The target is a release factor glutamine methyltransferase from Bacillota, possibly a single domain of it. Its site is a surface of helices, loops and a short strand that mixes glutamates with nonpolar side chains.

Target sequence: MVISEFVRETAKQLGDNARFEAELMVMSVMEMDRTRLVLNGKLPVMLQHTYRMNKMIERRKKGEPLQYILGETEFMSLDFFVREGVLIPRSDTEILVETVIDKIGDKKTTVADICTGSGCIGISIAHYKKNTDVELFDISDIALETAEKNIKRNNLSDRVKSYKMDILNEYPKKKYDVVVSNPPYIENAVIETLQTEVKDYEPRIALDGGEDGLVFYRRITGTAHNFLKKGGLLAFEIGYNQGESVRGLMQNDFYDTEVIKDLNDNDRVVIGKLK

Starting minibinder, 64 residues: MTEQERILLELIEVAERAERLPQTEEVEVLLARTRRAIRGYYEGTPPSEYRDSPDFQRLRELAR

Predicted complex (target, then binder):
Amino acid sequence: MVISEFVRETAKQLGDNARFEAELMVMSVMEMDRTRLVLNGKLPVMLQHTYRMNKMIERRKKGEPLQYILGETEFMSLDFFVREGVLIPRSDTEILVETVIDKIGDKKTTVADICTGSGCIGISIAHYKKNTDVELFDISDIALETAEKNIKRNNLSDRVKSYKMDILNEYPKKKYDVVVSNPPYIENAVIETLQTEVKDYEPRIALDGGEDGLVFYRRITGTAHNFLKKGGLLAFEIGYNQGESVRGLMQNDFYDTEVIKDLNDNDRVVIGKLK
Amino acid sequence: MTEQERILLELIEVAERAERLPQTEEVEVLLARTRRAIRGYYEGTPPSEYRDSPDFQRLRELAR
Repeated sequence: MVISEFVRETAKQLGDNARFEAELMVMSVMEMDRTRLVLNGKLPVMLQHTYRMNKMIERRKKGEPLQYILGETEFMSLDFFVREGVLIPRSDTEILVETVIDKIGDKKTTVADICTGSGCIGISIAHYKKNTDVELFDISDIALETAEKNIKRNNLSDRVKSYKMDILNEYPKKKYDVVVSNPPYIENAVIETLQTEVKDYEPRIALDGGEDGLVFYRRITGTAHNFLKKGGLLAFEIGYNQGESVRGLMQNDFYDTEVIKDLNDNDRVVIGKLK
Repeated sequence: MTEQERILLELIEVAERAERLPQTEEVEVLLARTRRAIRGYYEGTPPSEYRDSPDFQRLRELAR
């Protein structure tokens, strides 16, 4: 069996519309990028490759996220390690990064990324804006281990550091120019209605925003004066219907507040500056 | 091959060419947006709106 047939056969086993997933899985098994995969479509596939693929297909058919099977994902055109226990970066979360990098000038800027997970937000900001120092915060040891691997993978060890912190009971000990966060925001009763890939495989701690989905937003906005500079930017990812609620939490202590929507006209980002 | 699949392949080809450009902030941002649209296809988002956007037109011009 040759590589081109291996892609077709893999897609057939995964089901209709699986062509591009199959290509990603074959690229991983064959240790080839897309260009090499296309150019080498007539090269033979070995039994070890088919054995590995069969294992990956079995995991995928059980509903395991492709990104966990591959051990990595793309975010902001960068590569990030991911593993079970760490939230998989979402494409919609890129809107938060773009919003922040648009607001950062050429001056040296300090950034805190709270609930960092894999580090994808803070690491992306550091990559795109070279005059930044970024600190990543999470409560999860698995998230911090993954974020540290991603700092090294992206060659950012000189400007990005990570720290263990429970934002619900403590806060960062210095003041930042920018605080960015994609916190857990799903109502705890809603979590069981999510797709299998999310509810059964991604960590509950990364999803659960309490009874109303706002526990982390209230905490961060309510304590921001301790770790965000006056005039500093606070930026959140939010759920599709949380724009008014989160903006409302900011109304007394923040100015220039704005809700930014994604391409599907869903609420996605809230920003504001600390009074 | 469907119209959406043909559009998707165009996005992929432009992204691959753009990887070989000098990675200025403009190129990196446009490349990230193009790759987001490619991933969006797998999440059920048709690629045609992005294909017709000024962003994609700009990146395609740069990567000509």

The binder's second helix sets R33, R35, R36 and R39 against target E74, E94 and E98, while binder L8, I12 and Y42 rest on target F20. All structures and outcomes here come from computational modelling of the interface, not from measurement. Each round changes the incumbent, the best binder so far, and is compared with it.

Round 1, R36L+E43P, is predicted to be strongly deleterious, leaving no reliable binding pose. Binder R36 lies against target S91 and forms salt bridges with E94 and E98, which leucine cannot do. Binder E43 only grazes the target, but proline may disturb its helix.

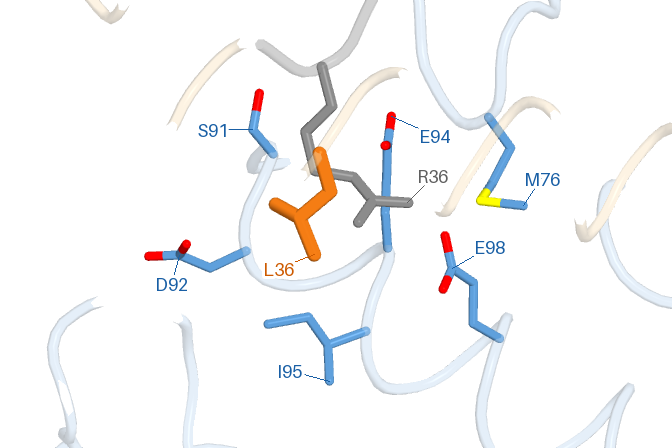
R36L laid onto the incumbent's pose near target S91, E94 and E98, with the old side chain gray, the new one orange and target residues blue. These views use one predicted model apiece and draw its polar contacts as dashes; a bond that most other predictions lack is treated as absent in the text.

Round 2, R36E+Y42K, underperforms badly in silico, and its placement is uncertain. Glutamate at binder position 36 would face the acids that arginine pairs with, while lysine removes the aromatic ring resting on target F20. Either could be responsible.

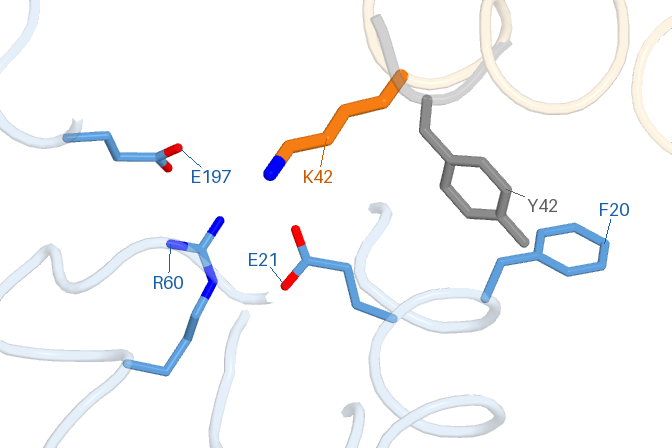
Y42K superimposed on the incumbent's pose near target F20 and E21.

In round 3, E28D+R36W is predicted to be severely damaging, with no dependable pose. Binder E28 hydrogen-bonds to target H127 and contacts Y128, and the shorter aspartate may not reach them. Tryptophan adds bulk at position 36 but no charge to complement target E94 and E98.

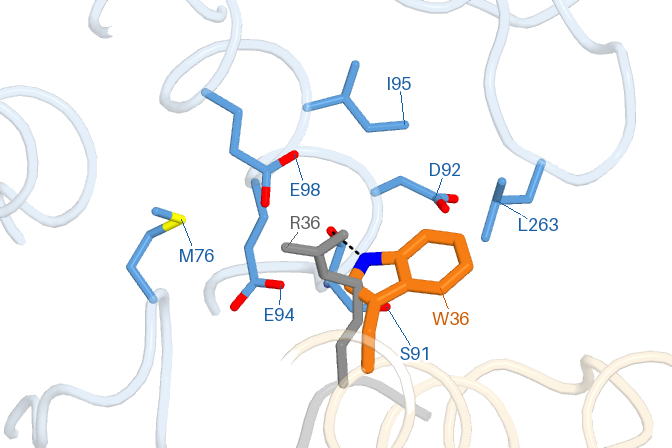
R36W near target S91, E94 and E98.

Round 4, R39N+Y41L, is also predicted to be highly deleterious, and the model cannot place it confidently. Binder R39 bridges target E74 and E94 and hydrogen-bonds to S91, a span that short, neutral asparagine is unlikely to cover. Binder Y41 only brushes target F20, making R39N the likelier cause.

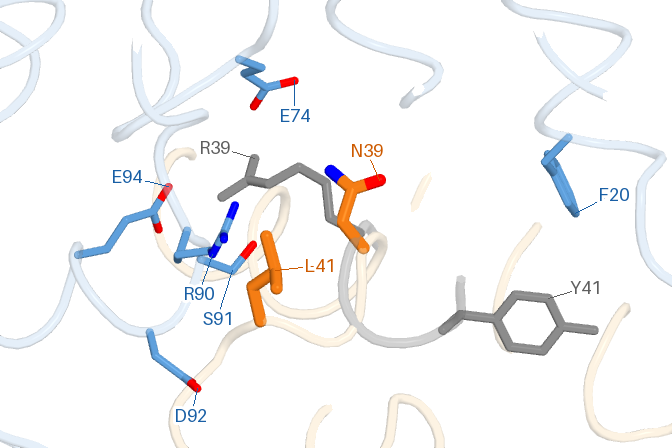
R39N+Y41L overlaid on the incumbent's pose near target F20, E74, S91 and E94.

I12Y+R35Y, in round 5, underperforms by a wide margin in silico and finds no convincing pose. Binder I12 sits against target F20 and R34, where tyrosine may be too large. The other tyrosine removes the charge behind binder R35's salt bridge with target E74.

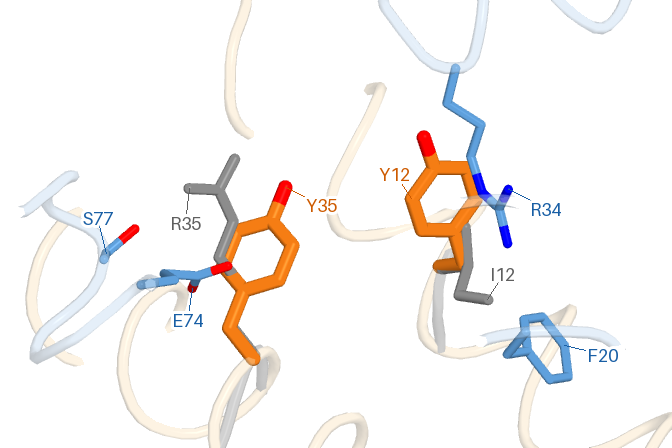
I12Y+R35Y laid onto the incumbent's pose near target F20, R34, E74 and S77.

Round 6, R36E+E43M, is predicted to be heavily damaging, again without a trustworthy pose. This time the charge reversal accompanies a change at a marginal contact, which strengthens the suspicion that an acid at binder position 36 is repelled by target E94 and E98.

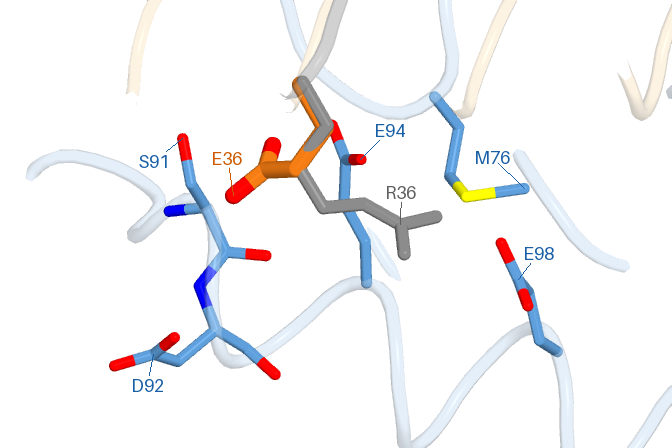
R36E superimposed on the incumbent's pose near target D92, E94 and E98.

For round 7, R35E+R36K, the prediction is strongly deleterious, and no clear pose emerges. Lysine keeps the charge at binder position 36, but the glutamate at 35 would face its former partner, target E74. That likely repulsion makes lysine hard to judge here.

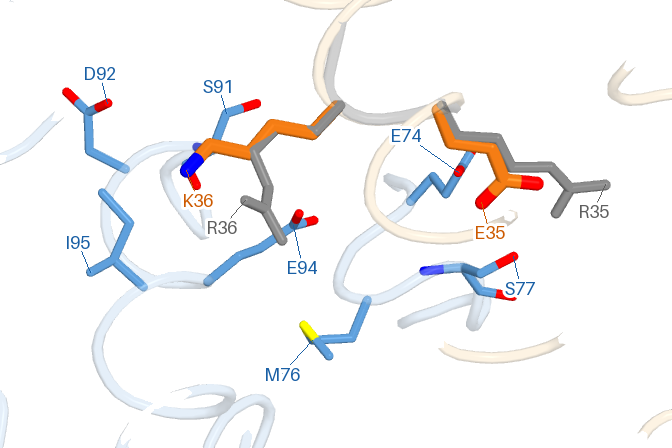
R35E+R36K overlaid on the incumbent's pose near target E74, S77 and E94.

Round 8, L8R+R39Y, greatly underperforms in silico, with its position on the target unresolved. Arginine puts a charge where binder L8 makes a nonpolar contact with target F20, and tyrosine cannot reproduce binder R39's salt bridges to target E74 and E94.

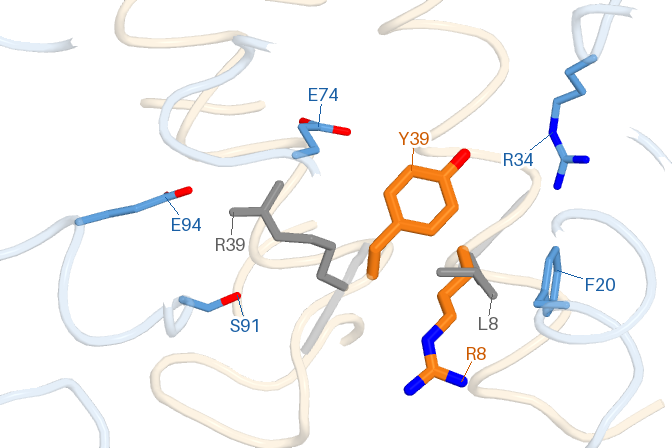
L8R+R39Y laid onto the incumbent's pose near target F20, E74 and E94.

In round 9, I7E+A32Y is predicted to be deleterious. Binder position 7 has no steady target contact before or after. Y32 keeps alanine's contact with target M76, adds Y128 and hydrogen-bonds to E98, but the pose shifts. Binder L8 leaves target F20, I12 leaves R34, and binder E25 approaches the like charge of target D106. These costs may outweigh the ring's new contacts.

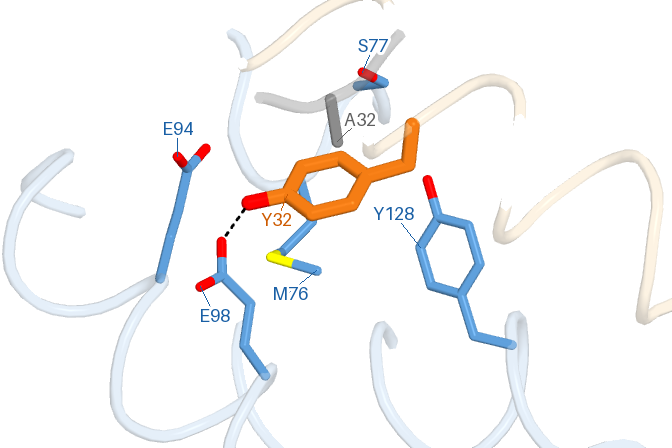
A32Y near target M76, E98 and Y128.

Round 10, L9Q+R36K, is predicted to be very damaging and yields no credible pose. Binder L9 hardly meets target F20, so suspicion falls on lysine, whose single amine may not engage both target E94 and E98 as arginine's broad guanidinium group does. An effect of L9Q on the binder's fold remains possible.

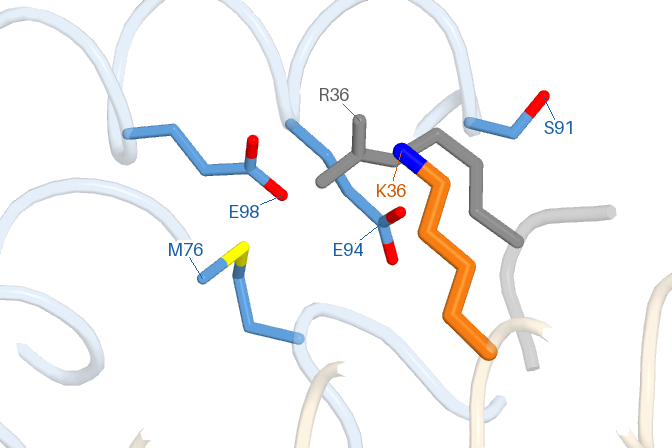
R36K near target S91, E94 and E98.

Round 11, A32R+E49R, outperforms by a wide margin in silico and becomes the incumbent. Binder R32 keeps the contact with target M76 and adds a salt bridge to E98, suiting a spot where a nonpolar residue adjoins an acid. At position 49, previously without a steady contact, arginine pairs with target D265. The pose shifts: binder E43 now hydrogen-bonds to target S91, while E28 lets go of target H127 and Y128, and I12 of target R34. Either new arginine, or both, could drive the gain.

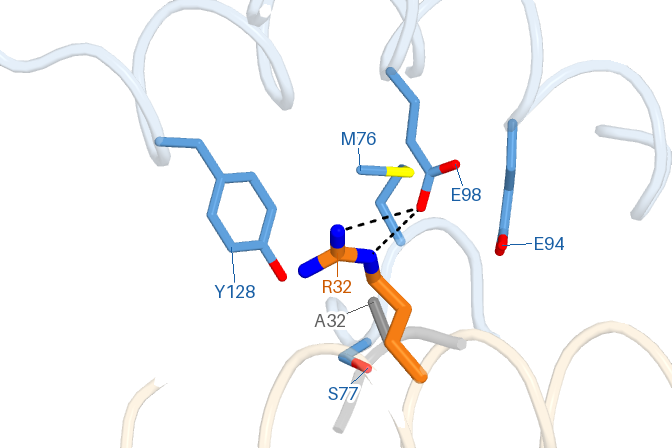
A32R near target M76, E94 and E98.

In round 12, R32Y+T45Y is predicted to be strongly deleterious. Binder Y32 contacts target M76 and Y128 and hydrogen-bonds to E94 and E98, while Y45 reaches target L263 and N264. However, the salt bridge from position 32 is gone. As the pose moves, binder R33 also loses its bridge to target E98, and R36 its close fit against S91 and E94. The added contacts appear to be poor compensation.

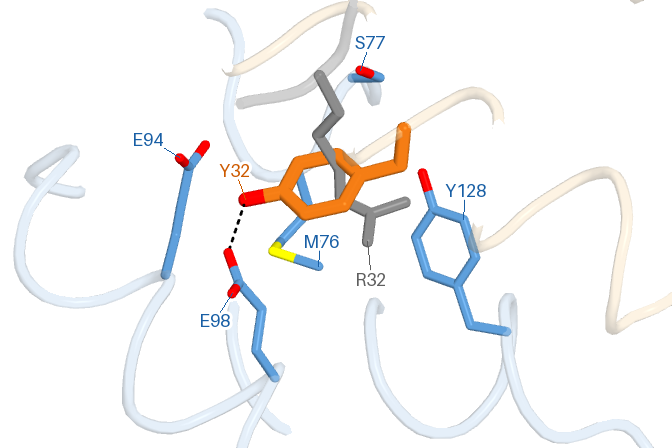
R32Y near target M76, E94, E98 and Y128.

R36H+R39Y, in round 13, underperforms severely in silico and cannot be placed reliably. Both binder arginines pair with target E94 and lie against S91 in the incumbent. Neither tyrosine nor the mostly neutral histidine is likely to replace that charge.

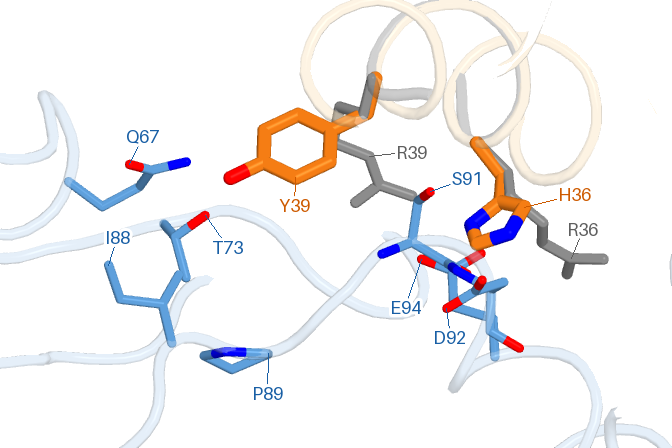
R36H+R39Y superimposed on the incumbent's pose near target S91, D92 and E94.

Round 14, E5H+R32M, is predicted to be highly damaging. Histidine loses binder E5's faint contact with target N17. M32 touches target M76, S77, E98 and Y128 but forms no salt bridge, and in the shifted pose binder E43 loses its hydrogen bonds to target S91. As with tyrosine, broader contact at position 32 seems no substitute for charge.

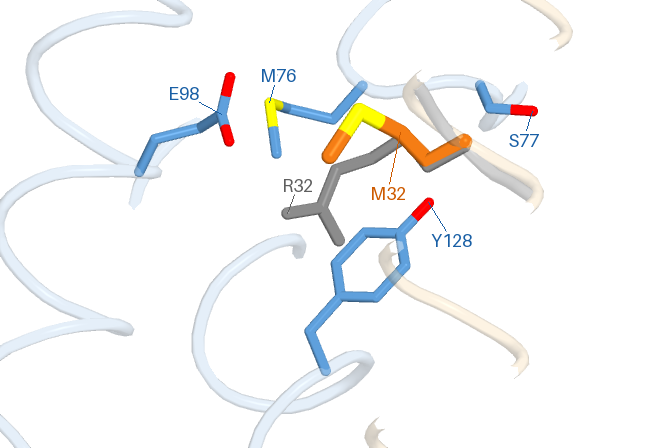
R32M near target M76, E98 and Y128, with the old binder laid onto the new pose.

For round 15, R36F+P47G, the prediction is severely deleterious, with no well-defined pose. Phenylalanine offers nothing to the target acids that binder R36 engages. Glycine removes the proline ring that rests on target L263 and may loosen the start of the binder's third helix.

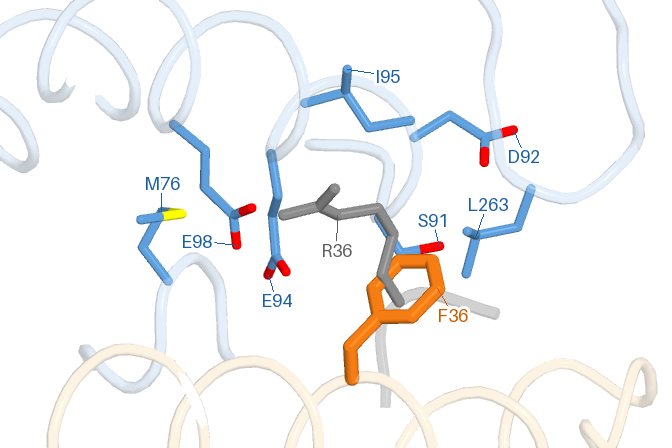
R36F near target S91, E94 and E98.

Round 16, E5R+R36K, underperforms heavily in silico, and its pose is again uncertain. Binder E5 is peripheral, only skimming target N17. Lysine at 36 has now fared badly alongside three different changes, suggesting that arginine's shape and reach matter as well as its charge.

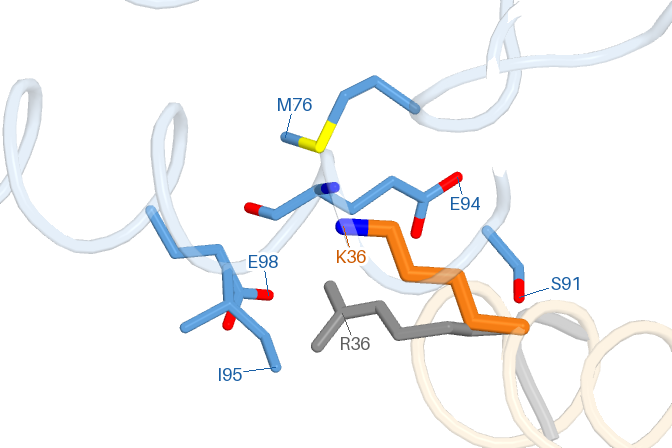
R36K overlaid on the incumbent's pose near target S91, E94 and E98.

In round 17, L9A+R49H is predicted to be beneficial and becomes the incumbent. Binder position 9 has no steady target contact in either form. H49 gives up the salt bridge with target D265 and settles against L263 and N264, while the backbone of binder P46 and S48 loses its hydrogen bonds to N264. Elsewhere, binder I38 gains contact with target F20 and Y42 hydrogen-bonds to the backbone of target N17, although binder E16 nears the like charge of target E23. The compact ring may fit this target loop better, or alanine may let the helices settle. The contacts do not separate these explanations.

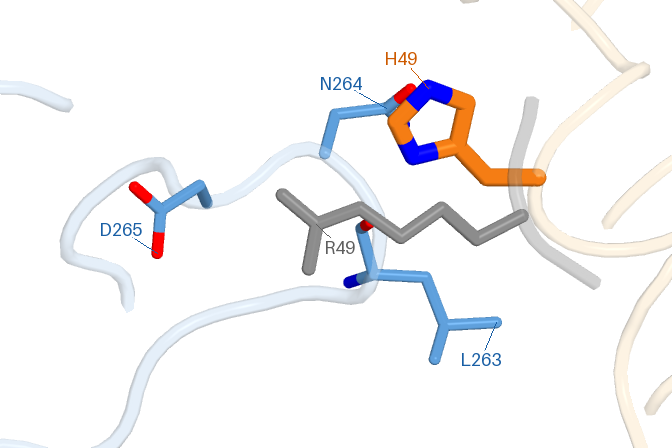
R49H near target L263, N264 and D265.

This design is the best overall, carrying L9A+A32R+E49H relative to the start. It far outperforms the starting binder in silico, and its interface is predicted with confidence.

Final sequence: MTEQERILAELIEVAERAERLPQTEEVEVLLRRTRRAIRGYYEGTPPSHYRDSPDFQRLRELAR

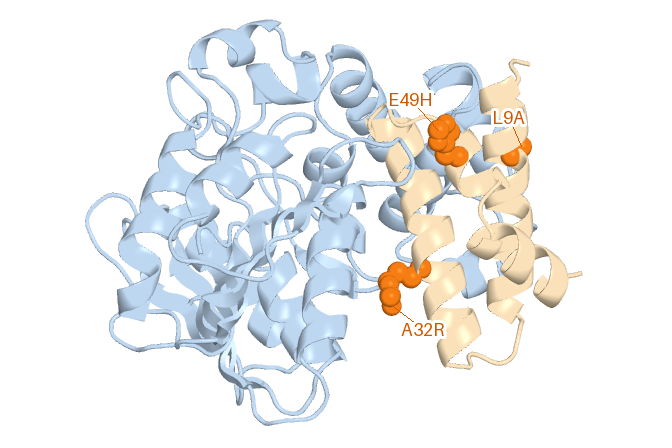
The final complex, with the target pale blue, the binder pale orange and the side chains that differ from the start as orange spheres.

The predictions favor a binder that presents a row of arginines to this target's acids: R32 and R33 to target E98, R35 to E74, R36 to E94 and E98, and R39 to E94. The evidence is strongest at position 36, where every replacement tried, even lysine, comes with loss of a reliable pose, though always alongside a second change. Position 32 appears best served by a long, positive side chain that can lie along target M76 and still reach E98.

Around that center, the models favor nonpolar or aromatic side chains at binder positions 12, 38 and 42 against target F20, hydrogen bonds from binder E43 to target S91, and rings at binder positions 49 and 50 against target L263. The salt bridge to target D265 appears dispensable. The predictions argue against acidic or neutral replacements in the arginine row, and against bulky uncharged residues at position 32, whose extra contacts come with a shifted pose and losses elsewhere.